The site on the Paracoccus peptide methionine sulfoxide reductase MsrA poses a problem of mixed chemistry: small and nonpolar side chains lie along a helix among charged and polar ones. A binder has to cover the nonpolar surface without leaving buried polar groups short of partners.

Target sequence: MTNHAIFDRPMDAPLPQGYDQAVFGMGCYRAPERLFWKQNGVWLTQVGFAGGQTENPTPDQVGSGQTGHAQVVRVVFDSSLISYDHLLQLFWEHHDPTQGERQGDDVGSQYRSLIMVFSNSQRTVAEASKVDYGNRLAVAGFGAITTQIISAAPFWPAPDADQQYLEKNPDADCSLQGTGVEASIPNPDPN

Starting minibinder, 65 residues: MSEKRKEIEASVEEQQRLLAEGRPSEAAEEAERLFERVSADPDLPDDDRLFVYRAVLSTMRAAAQ

Backbone model:
Amino acid sequence: MTNHAIFDRPMDAPLPQGYDQAVFGMGCYRAPERLFWKQNGVWLTQVGFAGGQTENPTPDQVGSGQTGHAQVVRVVFDSSLISYDHLLQLFWEHHDPTQGERQGDDVGSQYRSLIMVFSNSQRTVAEASKVDYGNRLAVAGFGAITTQIISAAPFWPAPDADQQYLEKNPDADCSLQGTGVEASIPNPDPN
Amino acid sequence: MSEKRKEIEASVEEQQRLLAEGRPSEAAEEAERLFERVSADPDLPDDDRLFVYRAVLSTMRAAAQ
């Protein structure tokens, strides 16, 4: 129906041949969508709901905390320009993944840290990165990562007014707050 | 060094060799197999598990380049 406010593509554009998608929950989806649309190699972003049981959820239903859905951002990307691992690095560094069913002051299961994976390759990288980043967080004095990693399930788009909210509302005050711990490139111990 | 650690290190060395030979898809497949094996093993010590997952991440990143 509507075009993406940054990329000028239909919000319902089909996944291009050879591209991949990723879905992340990092609390309120407004700032995460902006984080990803700014990355070279990201082709489309879309905010919505995933990980719960309720079909065709409304924002009010998700806001009640009763649907099991998290707020998520869907990222369509050209894997020749940006890797899934790089998207995961952004994910880990731009929220606190140890907070259970909240993110900062936003309390509720809809604000939980979540990764939905679409392939064995994505699951391998996501799970391994959770262990690596969890170790880095533990060394820095944080608690255990609570991120839920789930297999591909329906993604339910949010209404058009929520898409690219920070572009459409430039006076809105919204920021991402990570832990300050870097998700570094893996450097295995040489023999 | 345990027999499991030796098998892990051999897999990691093979991944590195495949990358050096310009065979990134095969290196990624070997890394995924190692990940699956380690993930299915509840008795693997935490240090070995961390080593594997860091090695797997390194291979998958290099293979994507």

All structures and binding changes here come from computational prediction, not from lab measurement.

The first candidate is F35H+Y53F. Binder Phe35, on helix 2, rests against target Thr124 and Glu127, while binder Tyr53, on helix 3, covers target Ala128 and Val131. Binding rises, per the model, and this becomes the current lead. Both new residues keep those contacts, and His35 adds a hydrogen bond to Glu127. That bond may help, as may removing a hydroxyl beside nonpolar surface, but neither swap is tested alone.

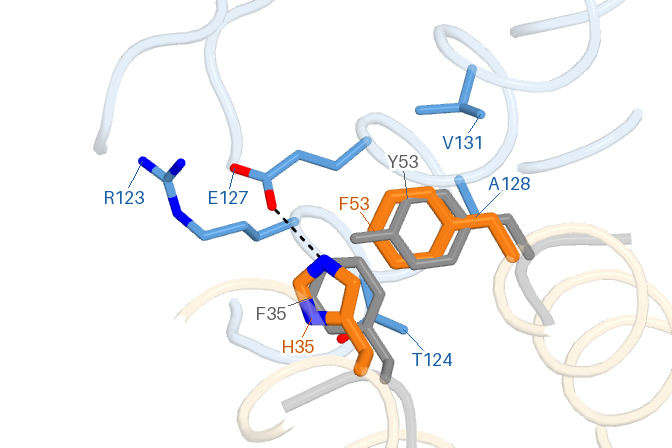
F35H+Y53F near target Thr124, Glu127, Ala128 and Val131, with old side chains gray, new ones orange and target residues blue. In every panel, a dashed line is a polar contact in that particular model; only those that persist from model to model count as bonds in the text.

H35Y+L50P+M60L changes binder His35 along with two helix 3 residues: Leu50, which touches target Asn135, and Met60, which touches target Ser121 and Val125. Binding is expected to fall far below that of the current lead. The model cannot place this binder reliably. Proline may disrupt helix 3, though the other swaps could share the blame.

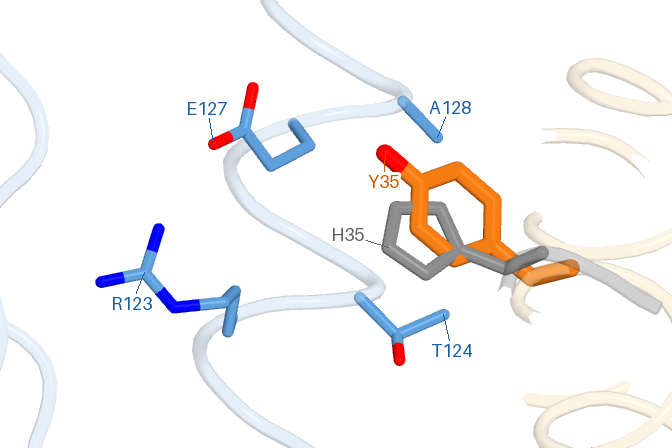
H35Y with target Arg123, Thr124, Glu127 and Ala128.

F53M replaces the binder ring lying over target Ala128 and Val131. Taken on its own, it appears to favor binding in the model, and it is carried forward. Met53 keeps both contacts, and binder Leu50 now reaches Val131 too. A flexible nonpolar chain may let the helix settle more closely than a rigid ring does.

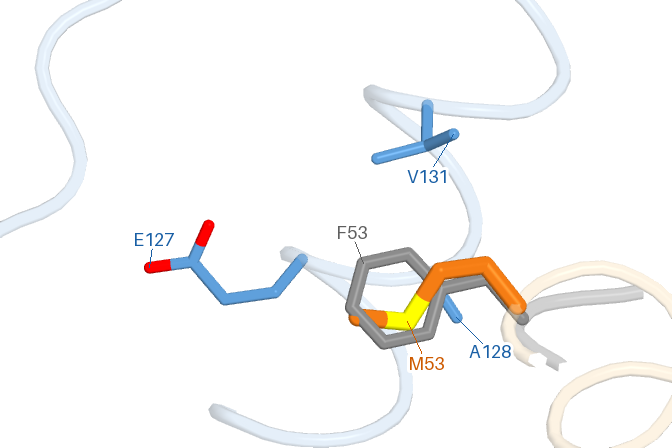
F53M with target Glu127, Ala128 and Val131.

S39L alters a serine on binder helix 2 that has no lasting contact with the target. After this swap, the binder is predicted to bind more loosely, so Ser39 stays. Leucine makes no steady contact either, which leaves the loss unexplained.

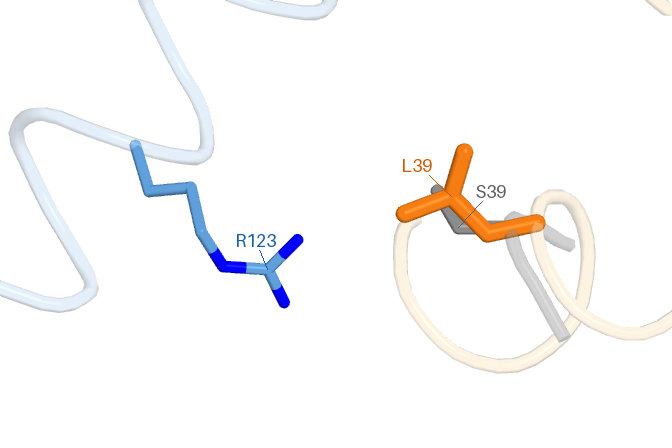
S39L with target Arg123.

E7R+S39L pairs that swap with a charge reversal on binder helix 1, where Glu7 likewise has no regular target partner. By prediction, the variant should bind less tightly than the current lead, and it is dropped. Neither new residue engages the target, and binder Leu50 loses target Val131. Arg7 evidently does not rescue S39L.

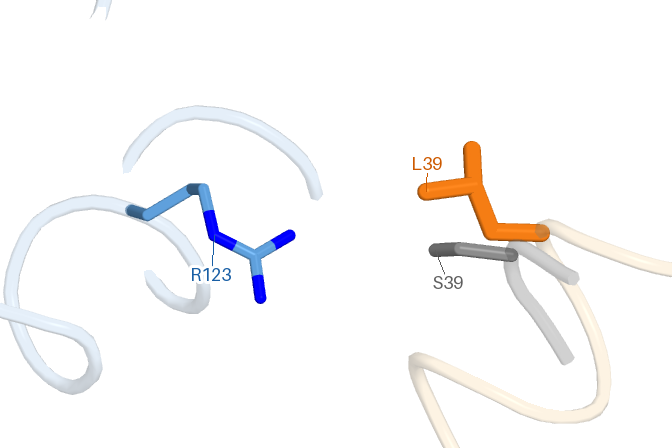
S39L, from E7R+S39L, with target Arg123.

K6R exchanges a helix 1 lysine that makes no consistent target contact. The computed outcome is no real change in binding, and the current lead stands. Arg6 keeps the charge and also stays out of the interface, which probably explains the tolerance.

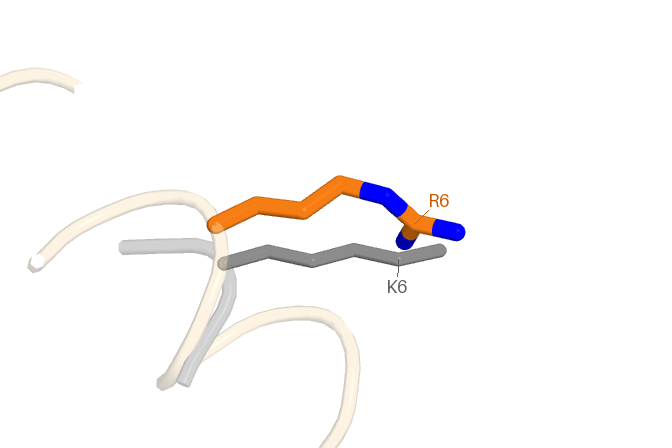
K6R, with no target residue close enough to draw.

S39L+D46S combines the helix 2 leucine with a swap on helix 3; neither original residue holds a target contact. Modelled binding drops sharply, and both swaps are discarded. The replacements find no steady partners, so direct contacts do not explain why this fares worse than S39L alone.

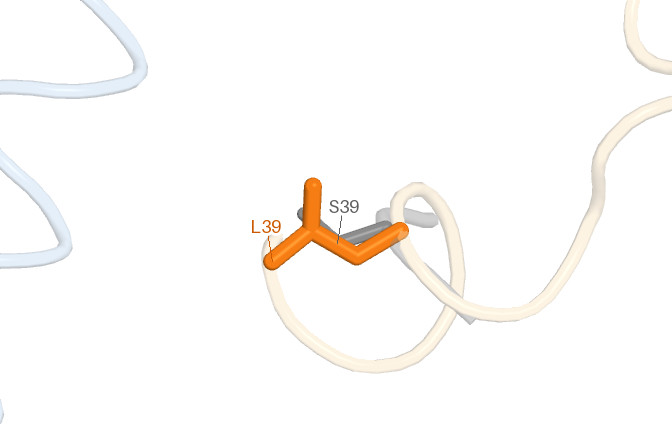
S39L, from S39L+D46S, with no target residue in drawing range.

S2T changes a loop serine near the binder's N terminus, outside the interface. Binding is expected to stay level with the current lead, which is retained. Thr2 makes no lasting contact, so its extra methyl presumably has little to act on.

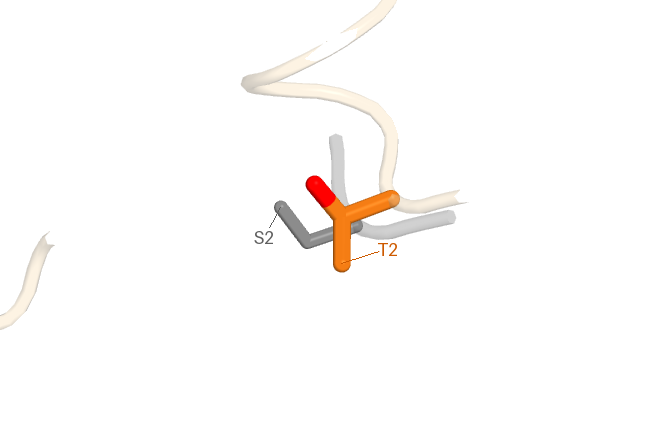
S2T, with no target residue near enough to show.

S25R replaces a helix 2 serine that lacks a steady target partner. On its own, the swap appears binding-neutral in the model and is not adopted. Arg25 finds no partner either, suggesting that added bulk and charge matter little here.

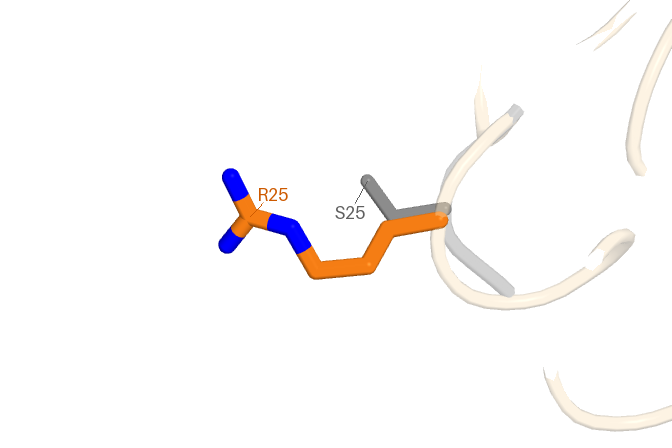
S25R, with no target residue close enough to appear.

H35S+P45A+V52A removes the binder histidine lying against target Thr124 and Glu127, plus a loop proline and a helix 3 valine that make no stable target contact. After these swaps, the binder is predicted to bind tighter, and all three enter the current lead. Ser35 only grazes the histidine's partners. Elsewhere, binder Arg49 gains target Val131, binder Met53 gains target Glu127, and binder Glu32 trades a hydrogen bond to target Asn120 for packing against it. Smaller side chains may let the helices reseat, but no single swap can be credited.

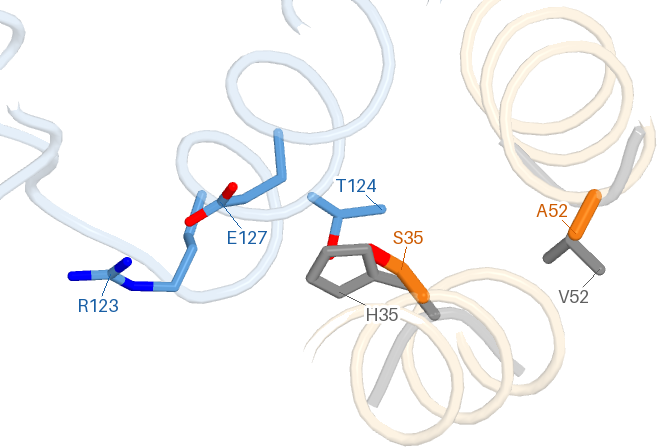
H35S+V52A with target Arg123, Thr124 and Glu127.

R54E+L57I alters the middle of helix 3. Binder Arg54 forms a salt bridge with target Asp132 and a hydrogen bond with Asn135, close to the target's positive Arg136; binder Leu57 touches target Ala128. In the model, this variant should bind far less tightly than the current lead, and it is set aside. No dependable placement emerges. A carboxylate facing Asp132 is a plausible cause, although branching near the backbone in Ile57 may also interfere.

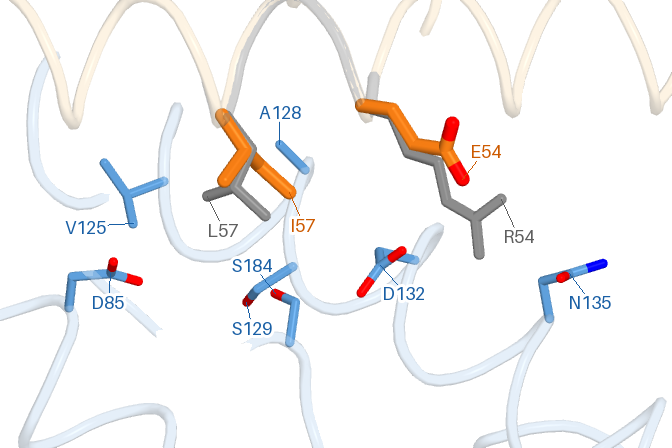
R54E+L57I laid onto the earlier design's pose, with target Ala128, Asp132 and Asn135.

R61E reverses another helix 3 charge. Binder Arg61 forms a salt bridge with target Asp85, leans on target Pro186 and hydrogen-bonds to target Ser184, including its backbone. The outcome is a large predicted loss of binding, so Arg61 stays. The binder docks differently, with Glu61 paired to target Arg136 but close to the negative Asp132. Glutamate probably cannot occupy the original spot, where Asp85 would repel it and it could not donate arginine's hydrogen bonds.

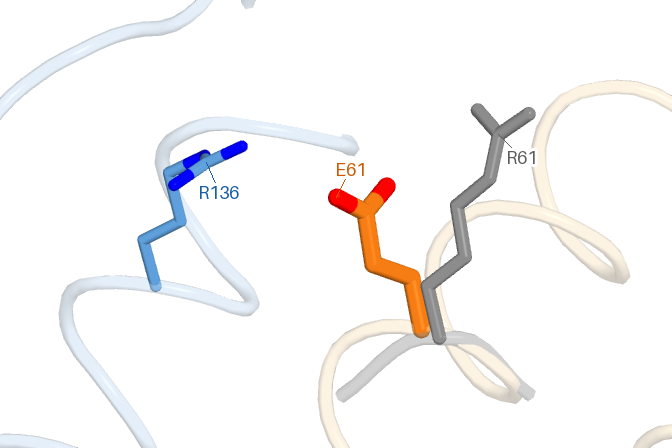
R61E with target Arg136, the old binder laid onto the new pose.

E32N shortens and neutralizes a helix 2 residue that sits against target Asn120 and Thr124. Binding drops steeply, per the model, and the swap is rejected. Asn32 hydrogen-bonds to Thr124, but the earlier packing is gone, as is the bond from binder Arg54 to target Asn135. Glutamate's reach or charge may help seat the wider interface.

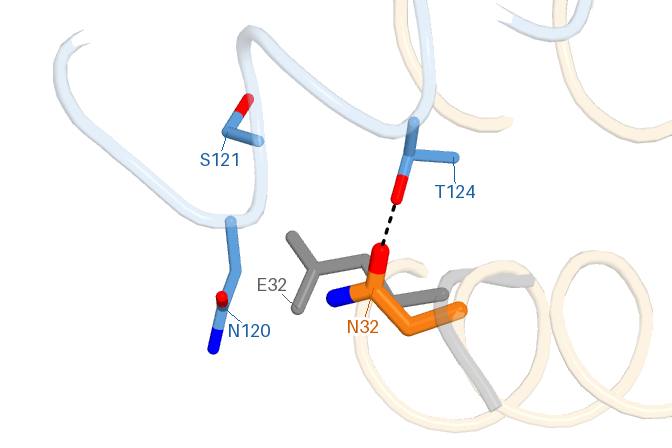
E32N with target Asn120, Ser121 and Thr124.

E32L+M60Y replaces the same glutamate and binder Met60, which spans target Ser121, Thr124 and Val125. Binding is expected to decrease greatly relative to the current lead, which stands. The binder shifts: Leu32 hardly reaches Asn120 and Thr124, Tyr60 loses Ser121, and binder Met53 loses target Glu127. Losing Glu32 could suffice, given E32N, but tyrosine's bulk may contribute.

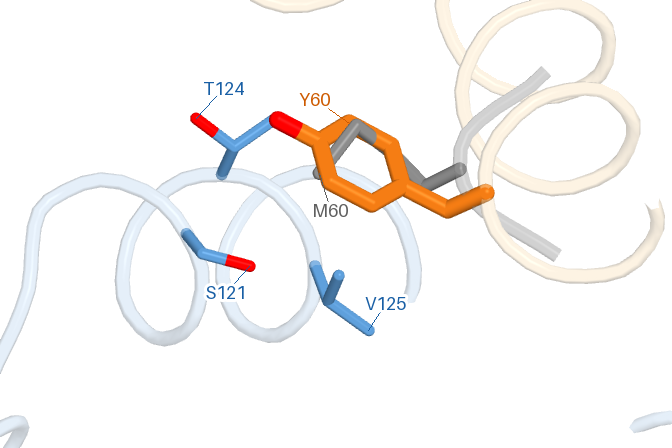
M60Y with target Ser121, Thr124 and Val125.

M53L changes the binder methionine stretched across target Glu127, Ala128 and Val131. Taken alone, it appears to disfavor binding in the model and is not kept. Leu53 misses Glu127, while binder Arg49 loses Val131 and binder Val56 loses Ala128. As with phenylalanine, the likely shortcoming is a shape less adaptable than methionine's unbranched chain.

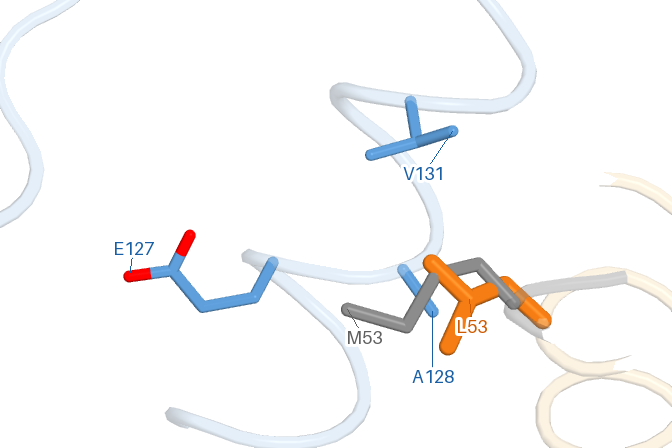
M53L with target Glu127, Ala128 and Val131.

The best design overall carries H35S+P45A+V52A on top of the Met53 lead, or F35S+P45A+V52A+Y53M relative to the start. It is predicted to bind far better than the starting design, with a confidently modelled interface.

Final sequence: MSEKRKEIEASVEEQQRLLAEGRPSEAAEEAERLSERVSADPDLADDDRLFAMRAVLSTMRAAAQ

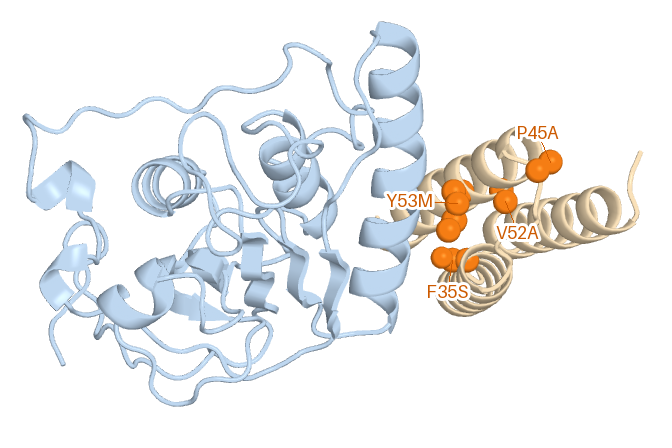
The final complex, with the target pale blue, the binder pale orange and side chains that differ from the start as orange spheres.

The predictions favor a binder that lays helix 3 along this site, with arginine at 54 for target Asp132 and Asn135, and at 61 for target Asp85 and Ser184. Position 53 does best with flexible, nonpolar methionine over target Glu127, Ala128 and Val131. Binder Arg49, Leu50, Val56, Leu57 and Met60 extend the packing, and Gln65 hydrogen-bonds to target Asn187, though none of these is tested alone. On helix 2, the model prefers glutamate at 32 and accepts a small serine at 35. It disfavors reversing Arg61's charge, replacing Glu32 with asparagine, and leucine at 39 or 53. Glutamate at 54 and proline within helix 3 also look best avoided, although that evidence comes only from combined swaps.